The binder covered a largely helical surface of the acyl carrier protein AcpXL. Leucine, isoleucine, phenylalanine, methionine and alanine made up the nonpolar part of this surface, interspersed with charged side chains and joined by an acidic loop.

Target sequence: MTEITAQTLQAVREAVAEAVGIDVDEAEPDATVLGELGAESIDLLDILFRIERKVGVKIQAAEIAELLQGELSDEEFEDADGRITPAGREQLARALPQLDPSTLPATLTADQVMTLFTVRNLAEMATARAAITADAS

Starting design, a 66-residue minibinder: NPPRGALFVEFFKPAFTKEDIRAFHARWVKKNPGADPEEAKAFFDYLMNFRKNLMKLDRAADEAAQ

Modelled complex:
Amino acid sequence: MTEITAQTLQAVREAVAEAVGIDVDEAEPDATVLGELGAESIDLLDILFRIERKVGVKIQAAEIAELLQGELSDEEFEDADGRITPAGREQLARALPQLDPSTLPATLTADQVMTLFTVRNLAEMATARAAITADAS
Amino acid sequence: NPPRGALFVEFFKPAFTKEDIRAFHARWVKKNPGADPEEAKAFFDYLMNFRKNLMKLDRAADEAAQ
Repeated sequence: MTEITAQTLQAVREAVAEAVGIDVDEAEPDATVLGELGAESIDLLDILFRIERKVGVKIQAAEIAELLQGELSDEEFEDADGRITPAGREQLARALPQLDPSTLPATLTADQVMTLFTVRNLAEMATARAAITADAS
Repeated sequence: NPPRGALFVEFFKPAFTKEDIRAFHARWVKKNPGADPEEAKAFFDYLMNFRKNLMKLDRAADEAAQ
């Protein structure tokens, strides 16, 4: 589990709150960004743009999808009907340590997967990216 | 190897026409009156580049499926 700094978490909470139009206190670290906080897919791009400006790291939206899918191929992650496979559900539990896989609906789709990550998950990604940049310097 | 990115494409593709981007950017400018013109342009370019990459991945998936 990536350790986050209070400064990075606060910056990410601010980015989310500004993009969604809520108070920073409402952007709880454990709240799901696209689910509980009600961000839309295009709001996610605003959030990532603000994170870059506040923290100095670039996170692409595709990297969120890559984190959730892990090393599984598209066919291993999602079946022909567009439903997440049992292997995909196990991968989501690994990618999202806060997630209890038994709470997931019996039928899980790609849209629902993108609603699972939290404000804290974004902060973890930002911290990991900042650490990579610092090591390279 | 089949391309990776189906989750990303499936999630974003329905919502990201050029018209959607222009409408969203216009609303963003109104919500961020402190942003200078260069900042507003940078965000617009960011959105358009995202769409370009999304369309590129979508086309690559179509070609791989043939």

All structures and effects on binding were computed rather than measured. Each mutant was made from the running best, initially the starting design, and compared with it. Changes were carried forward only where stated.

## Mutant 1: Gly5→Tyr

Binder Gly5, in the opening loop, hydrogen-bonded through its backbone to target Asp74. Introducing Gly5→Tyr left the predicted affinity about the same. Tyrosine kept that bond, which needs no side chain, and this probably explained the tolerance.

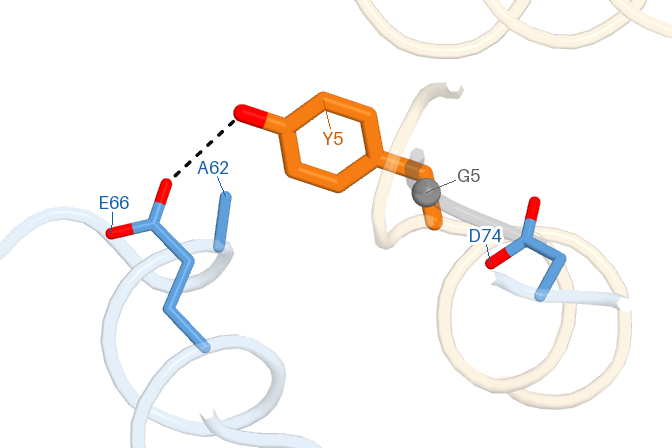
Gly5→Tyr with target Ala62, Glu66 and Asp74, showing the old residue in gray, the new in orange and the target's in blue. Dashes in these pictures mark polar contacts in a single prediction; the text counts only contacts that most of the models share.

## Mutant 2: Phe24→Tyr

Binder Phe24, in helix 2, lay against target Ile42 and Asp46. The prediction for Phe24→Tyr was enhanced binding, and the change was carried forward. Tyrosine kept both contacts and hydrogen-bonded to target Asp43 and Asp46. A ring tipped with a hydroxyl apparently suited this boundary between nonpolar and acidic surface.

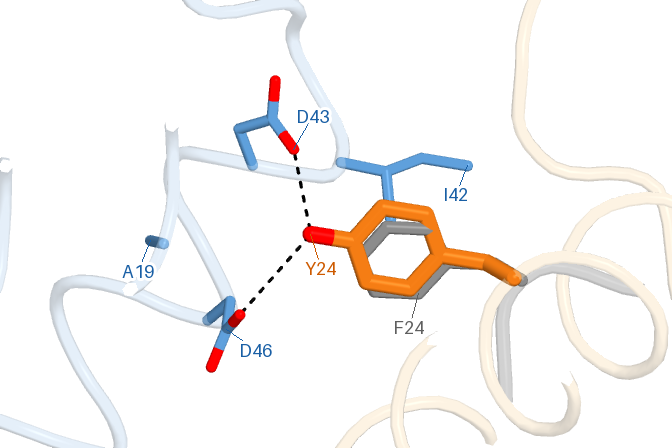
Phe24→Tyr with target Ala19, Ile42, Asp43 and Asp46.

## Mutant 3: Phe16→Met

Binder loop residue Phe16 touched target Ser41, Ile42 and Leu45. The Phe16→Met mutant's affinity was estimated to be higher than that of the running best, which it replaced. Methionine kept the two nonpolar contacts, while binder Phe12 reached target Leu45 and binder Ala15 reached target Ile42. The flexible chain may have let its neighbours settle closer.

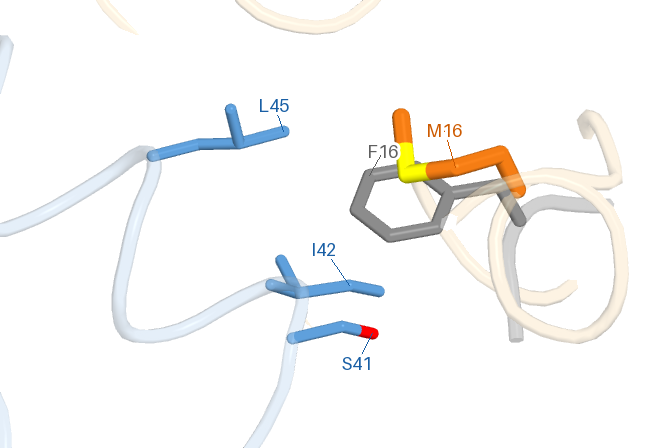
Phe16→Met with target Ser41, Ile42 and Leu45.

## Mutant 4: Arg4→Glu/Phe12→Ala/Tyr46→Ala

Binder Arg4 hydrogen-bonded to the backbone of target Gly70. Binder Phe12 (helix 1) covered target Ser41, Leu45 and Ala61, and binder Tyr46 (helix 3) covered target Leu45 and Phe49. With these changes in place, the binder was predicted to fall far below the running best. Little contact survived at any of the three positions. Uncovering nonpolar surface and bringing glutamate near the acidic loop could both have contributed.

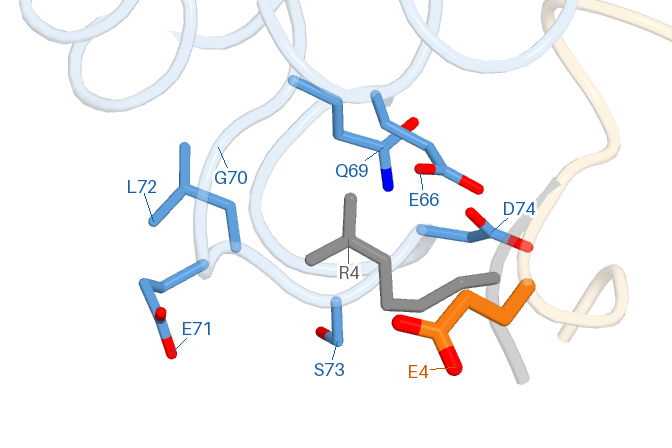
Arg4→Glu with target residues including Gly70, Leu72 and Asp74.

## Mutant 5: Glu10→Arg/Phe50→Asn

Binder Glu10 (helix 1) sat near the like-charged target Glu78, and binder Phe50 (helix 3) touched target Leu45 and Ala61. With both changes included, the binder was expected to track the running best closely. Arginine formed a salt bridge with Glu78, while asparagine lost Ala61, so a gain and a loss may have cancelled.

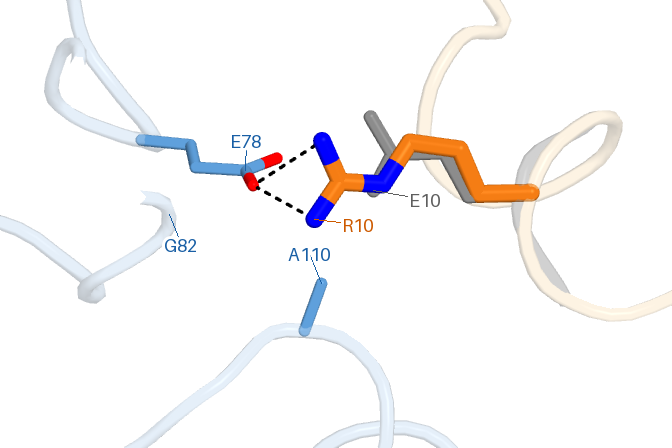
Glu10→Arg with target Glu78, Gly82 and Ala110.

## Mutant 6: Trp28→His

Binder Trp28, in helix 2, hydrogen-bonded to target Asp46. Introducing Trp28→His lowered the predicted affinity. That bond disappeared, as did those from binder Asn32 to target Arg50 and binder Ala6 to target Asp74. Histidine was probably too short to stand in for the indole as a donor.

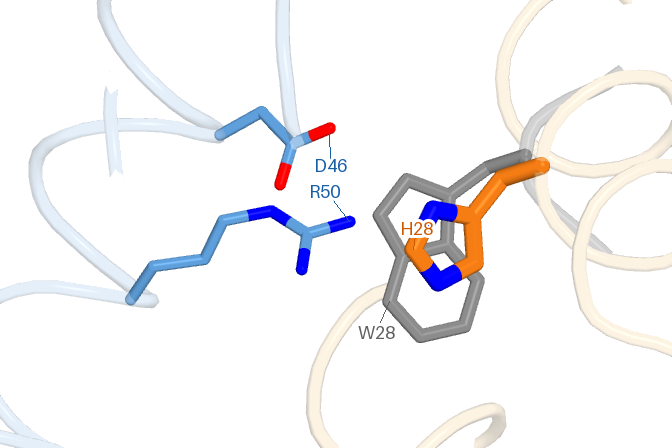
Trp28→His with target Asp46 and Arg50.

## Mutant 7: Pro2→Ser/Pro3→Glu/Ala42→Leu

Binder Pro2 grazed target Ser73, binder Pro3 shared a backbone hydrogen bond with target Asp74, and binder Ala42 (helix 3) met target Phe49. The prediction was essentially unchanged binding. The backbone bond and the Phe49 contact both persisted, which perhaps mattered more than the new glutamate's proximity to target Glu75.

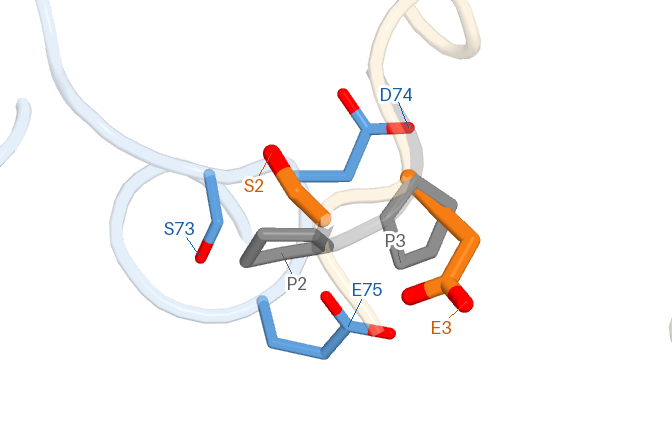
Pro2→Ser/Pro3→Glu with target Ser73, Asp74 and Glu75.

## Mutant 8: Phe8→Leu/Asp20→Ala

Binder Phe8 (helix 1) rested on target Ala61, Ala62 and Ala65, while binder Asp20 (helix 2) brushed target Ile42. This mutant's affinity was estimated to exceed that of the running best, and both changes were kept. Both positions retained their partners, and binder Leu7 gained contact with target Leu68. Leucine may have fitted the alanine patch better, or removing a charge beside Ile42 may have helped.

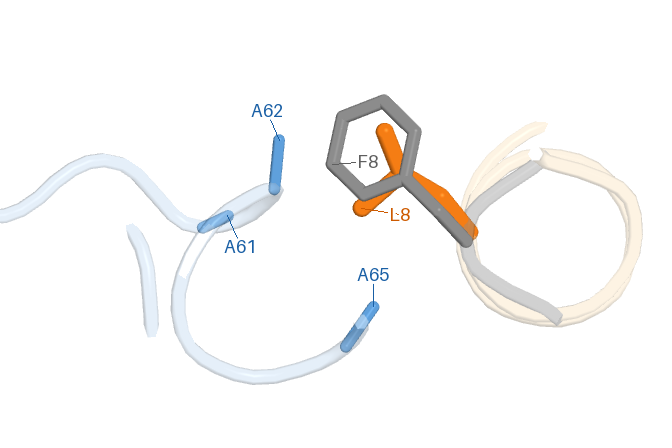
Phe8→Leu with target Ala61, Ala62 and Ala65.

## Mutant 9: Leu8→Lys/Lys31→Gln/Phe50→His

Binder Leu8 covered the alanine patch, binder Lys31 (helix 2) skimmed target Ala19, and binder Phe50 met target Leu45 and Ala61. With these changes in place, predicted binding dropped far below that of the running best. The new lysine traded target Ala61 and Ala62 for a salt bridge with target Glu66, histidine also lost Ala61, and the binder's opening loop lost hydrogen bonds. The ion pair apparently could not repay these losses, though no single change could be blamed.

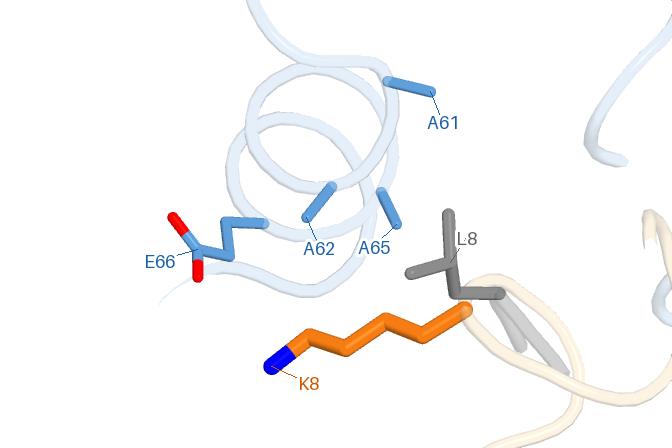
Leu8→Lys with target Ala61, Ala62, Ala65 and Glu66.

## Mutant 10: Asn32→Lys

Binder loop residue Asn32 hydrogen-bonded to target Arg50. With Asn32→Lys included, the binder was expected to stay level with the running best. Lysine lost the bond and set its charge near Arg50, but binder Tyr24 regained a hydrogen bond to target Asp46, possibly compensating.

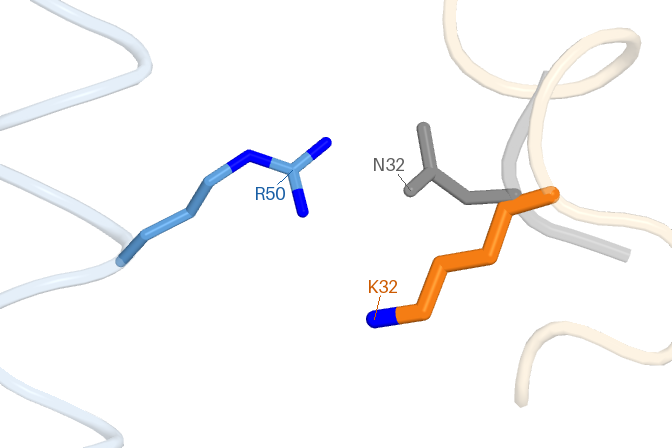
Asn32→Lys with target Arg50.

## Mutant 11: Phe11→Ser

Binder Phe11, in helix 1, leaned on target Leu34, Ser41 and Met114. Introducing Phe11→Ser roughly preserved the predicted affinity. Serine made only glancing contact with Ser41 and Met114, so the contacts did not explain the tolerance.

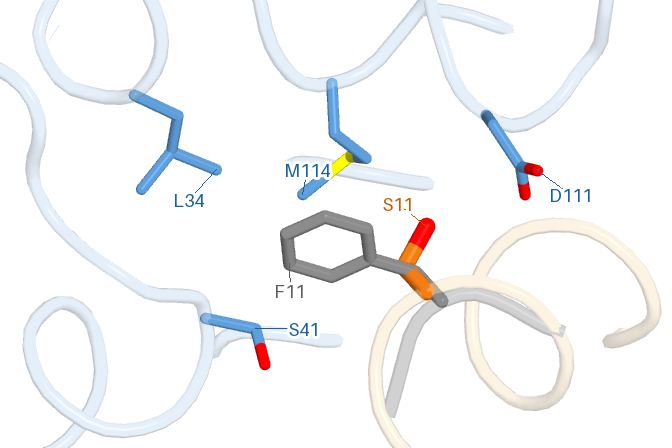
Phe11→Ser with target Leu34, Ser41, Asp111 and Met114.

## Mutant 12: Leu7→Met/Glu10→Arg/Tyr46→Gln

Binder Leu7 (helix 1) nestled among target Ala65, Leu68, Ala110, Val113 and Met114. Binder Glu10 faced target Glu78, and binder Tyr46 covered target Leu45 and Phe49. The prediction was little effect on binding. Methionine exchanged Leu68 for target Phe77, arginine paired with Glu78, and glutamine kept only Phe49. Retaining most of the nonpolar contact may have been enough.

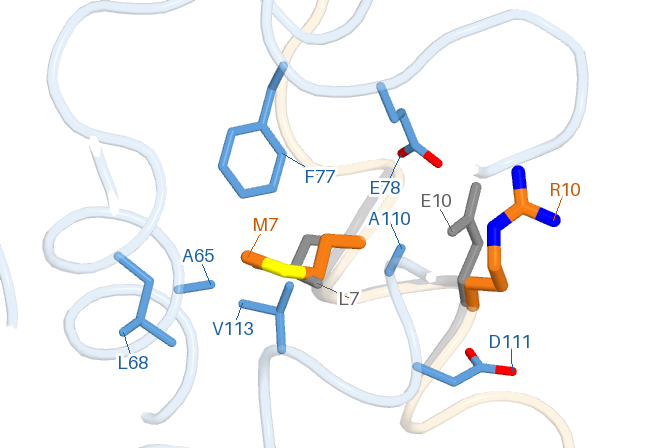
Leu7→Met/Glu10→Arg with target residues including Leu68, Phe77, Glu78 and Ala110.

## Mutant 13: Ala6→Arg/Glu10→Arg/Asn32→Asp

Binder Ala6 (helix 1) touched target Asp74, binder Glu10 lay near target Glu78, and binder Asn32 bonded to target Arg50. This mutant's affinity was estimated to be close to that of the running best. The arginines formed salt bridges with target Glu75 and Glu78, while aspartate lost Arg50. Surface ion pairs compete with water and may have added little.

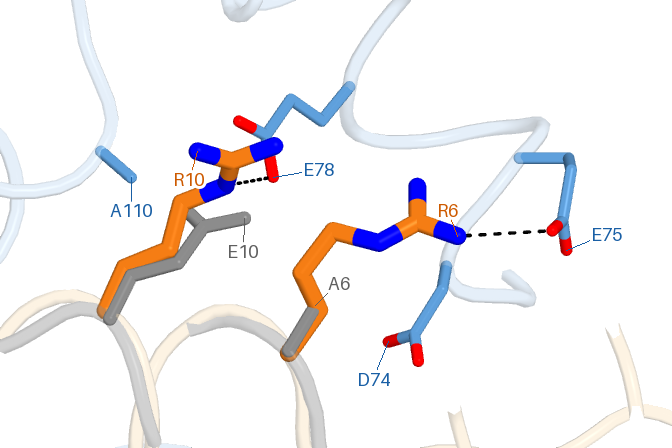
Ala6→Arg/Glu10→Arg with target Asp74, Glu75, Glu78 and Ala110.

## Mutant 14: Asp36→Ser/Glu39→Thr/Asp62→Lys

Binder Glu39 (helix 3) touched target Phe49 and formed a salt bridge with target Arg53. Binder Asp36 (loop) and Asp62 (helix 3) had no lasting partner on the target. With these changes in place, the binder was predicted to outperform the running best, and all three were carried forward. Threonine kept both partners, now hydrogen-bonding to Arg53, and the other two positions stayed unengaged. The contacts offered no clear explanation, though shedding negative charge may have suited this acidic target.

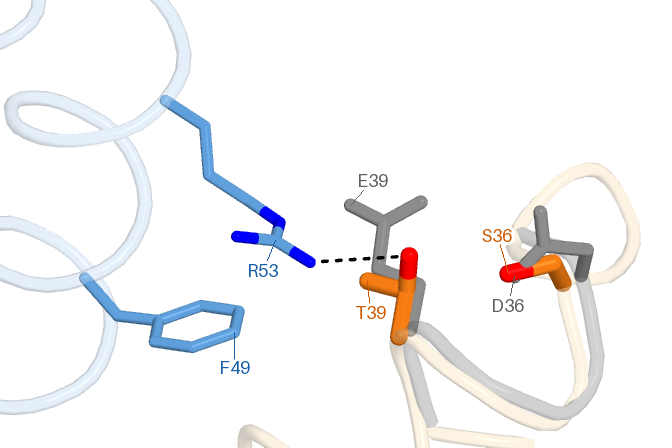
Asp36→Ser/Glu39→Thr with target Phe49 and Arg53.

## Mutant 15: Leu8→Val

Binder Leu8 spanned target Ala61, Ala62 and Ala65. With Leu8→Val included, the binder was expected to keep pace with the running best. Valine reached only Ala62, while binder Phe12 gained target Leu44. A smaller aliphatic group seemed acceptable even without covering the whole patch.

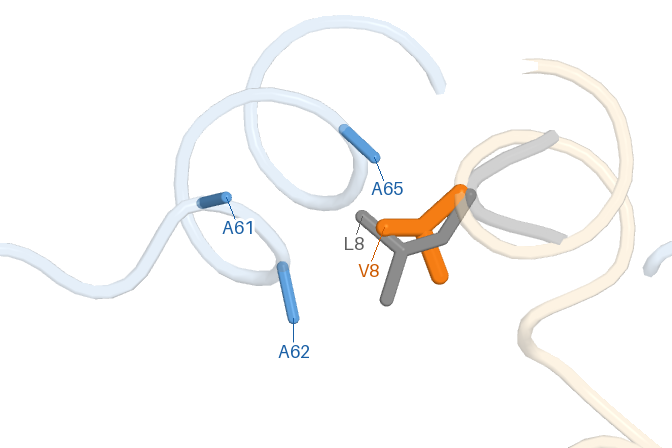
Leu8→Val with target Ala61, Ala62 and Ala65.

## Mutant 16: Leu8→Trp

Binder Leu8 again began on the target's alanine patch. Introducing Leu8→Trp reduced the predicted affinity. Tryptophan retained only target Ala65, and binder Ala6 lost its hold on target Asp74. Since valine had also shed contacts without penalty, the likelier cause was bulk disturbing the start of binder helix 1.

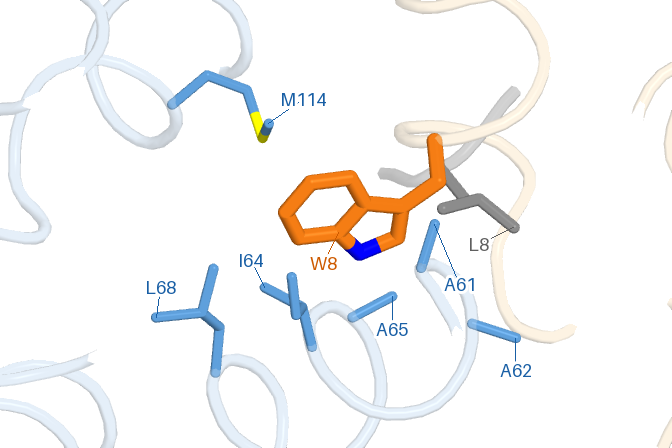
Leu8→Trp with target residues including Ala61, Ala62 and Ala65.

## Mutant 17: Ala6→Arg

Binder Ala6 rested on target Asp74 and hydrogen-bonded to it through the backbone. The prediction for Ala6→Arg was no appreciable change in binding. Arginine kept these contacts, reached target Glu78 and formed a salt bridge with target Glu75, again suggesting that ion pairs at this loop added little.

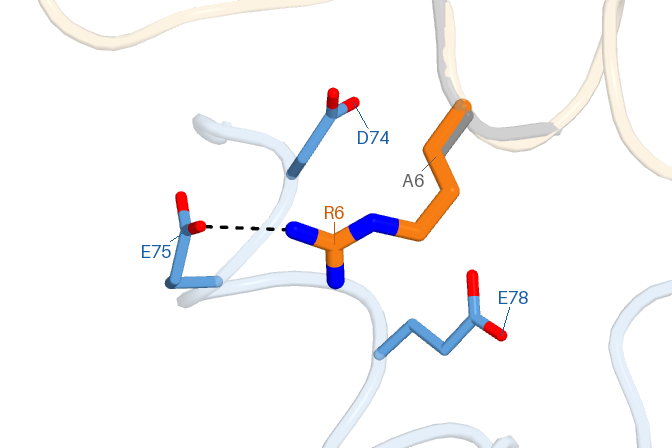
Ala6→Arg with target Asp74, Glu75 and Glu78.

## What the predictions favored

The best design overall was mutant 14, predicted to bind far better than the start. It carried Phe8→Leu/Phe16→Met/Asp20→Ala/Phe24→Tyr/Asp36→Ser/Glu39→Thr/Asp62→Lys.

Final sequence: NPPRGALLVEFFKPAMTKEAIRAYHARWVKKNPGASPETAKAFFDYLMNFRKNLMKLDRAAKEAAQ

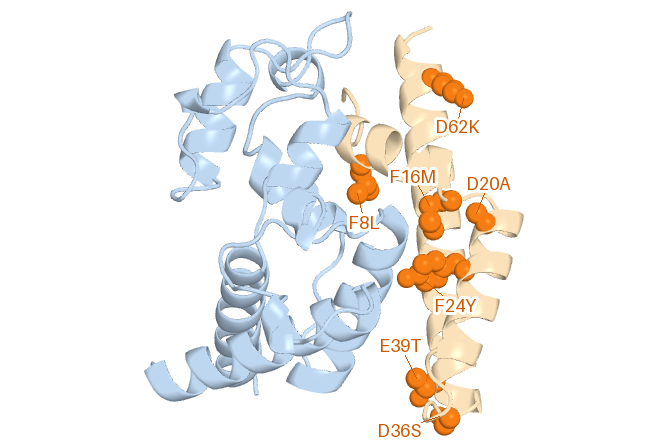
The final complex, with the target pale blue, the binder pale orange and side chains that differ from the start as orange spheres.

The predictions favored nonpolar cover over target Ile42, Leu45, Phe49 and Ala61, supplied largely by binder Phe12, Met16, Phe43, Tyr46, Leu47 and Phe50, with binder Leu7 against target Val113 and Met114. Single changes gave the clearest guidance for the binder: flexible methionine at 16, aromatic hydrogen-bond donors at 24 and 28 facing target Asp43 and Asp46, and a modest aliphatic residue, leucine or valine, at 8. Lower negative charge was also favored, but only in combined changes.

Added salt bridges to the target's acidic loop brought no evident predicted gain, and the ring of binder Phe11 was dispensable. The predictions argued against tryptophan at binder position 8 and histidine at 28, and most strongly against combinations that removed nonpolar contacts while loosening the opening loop's hydrogen bonds.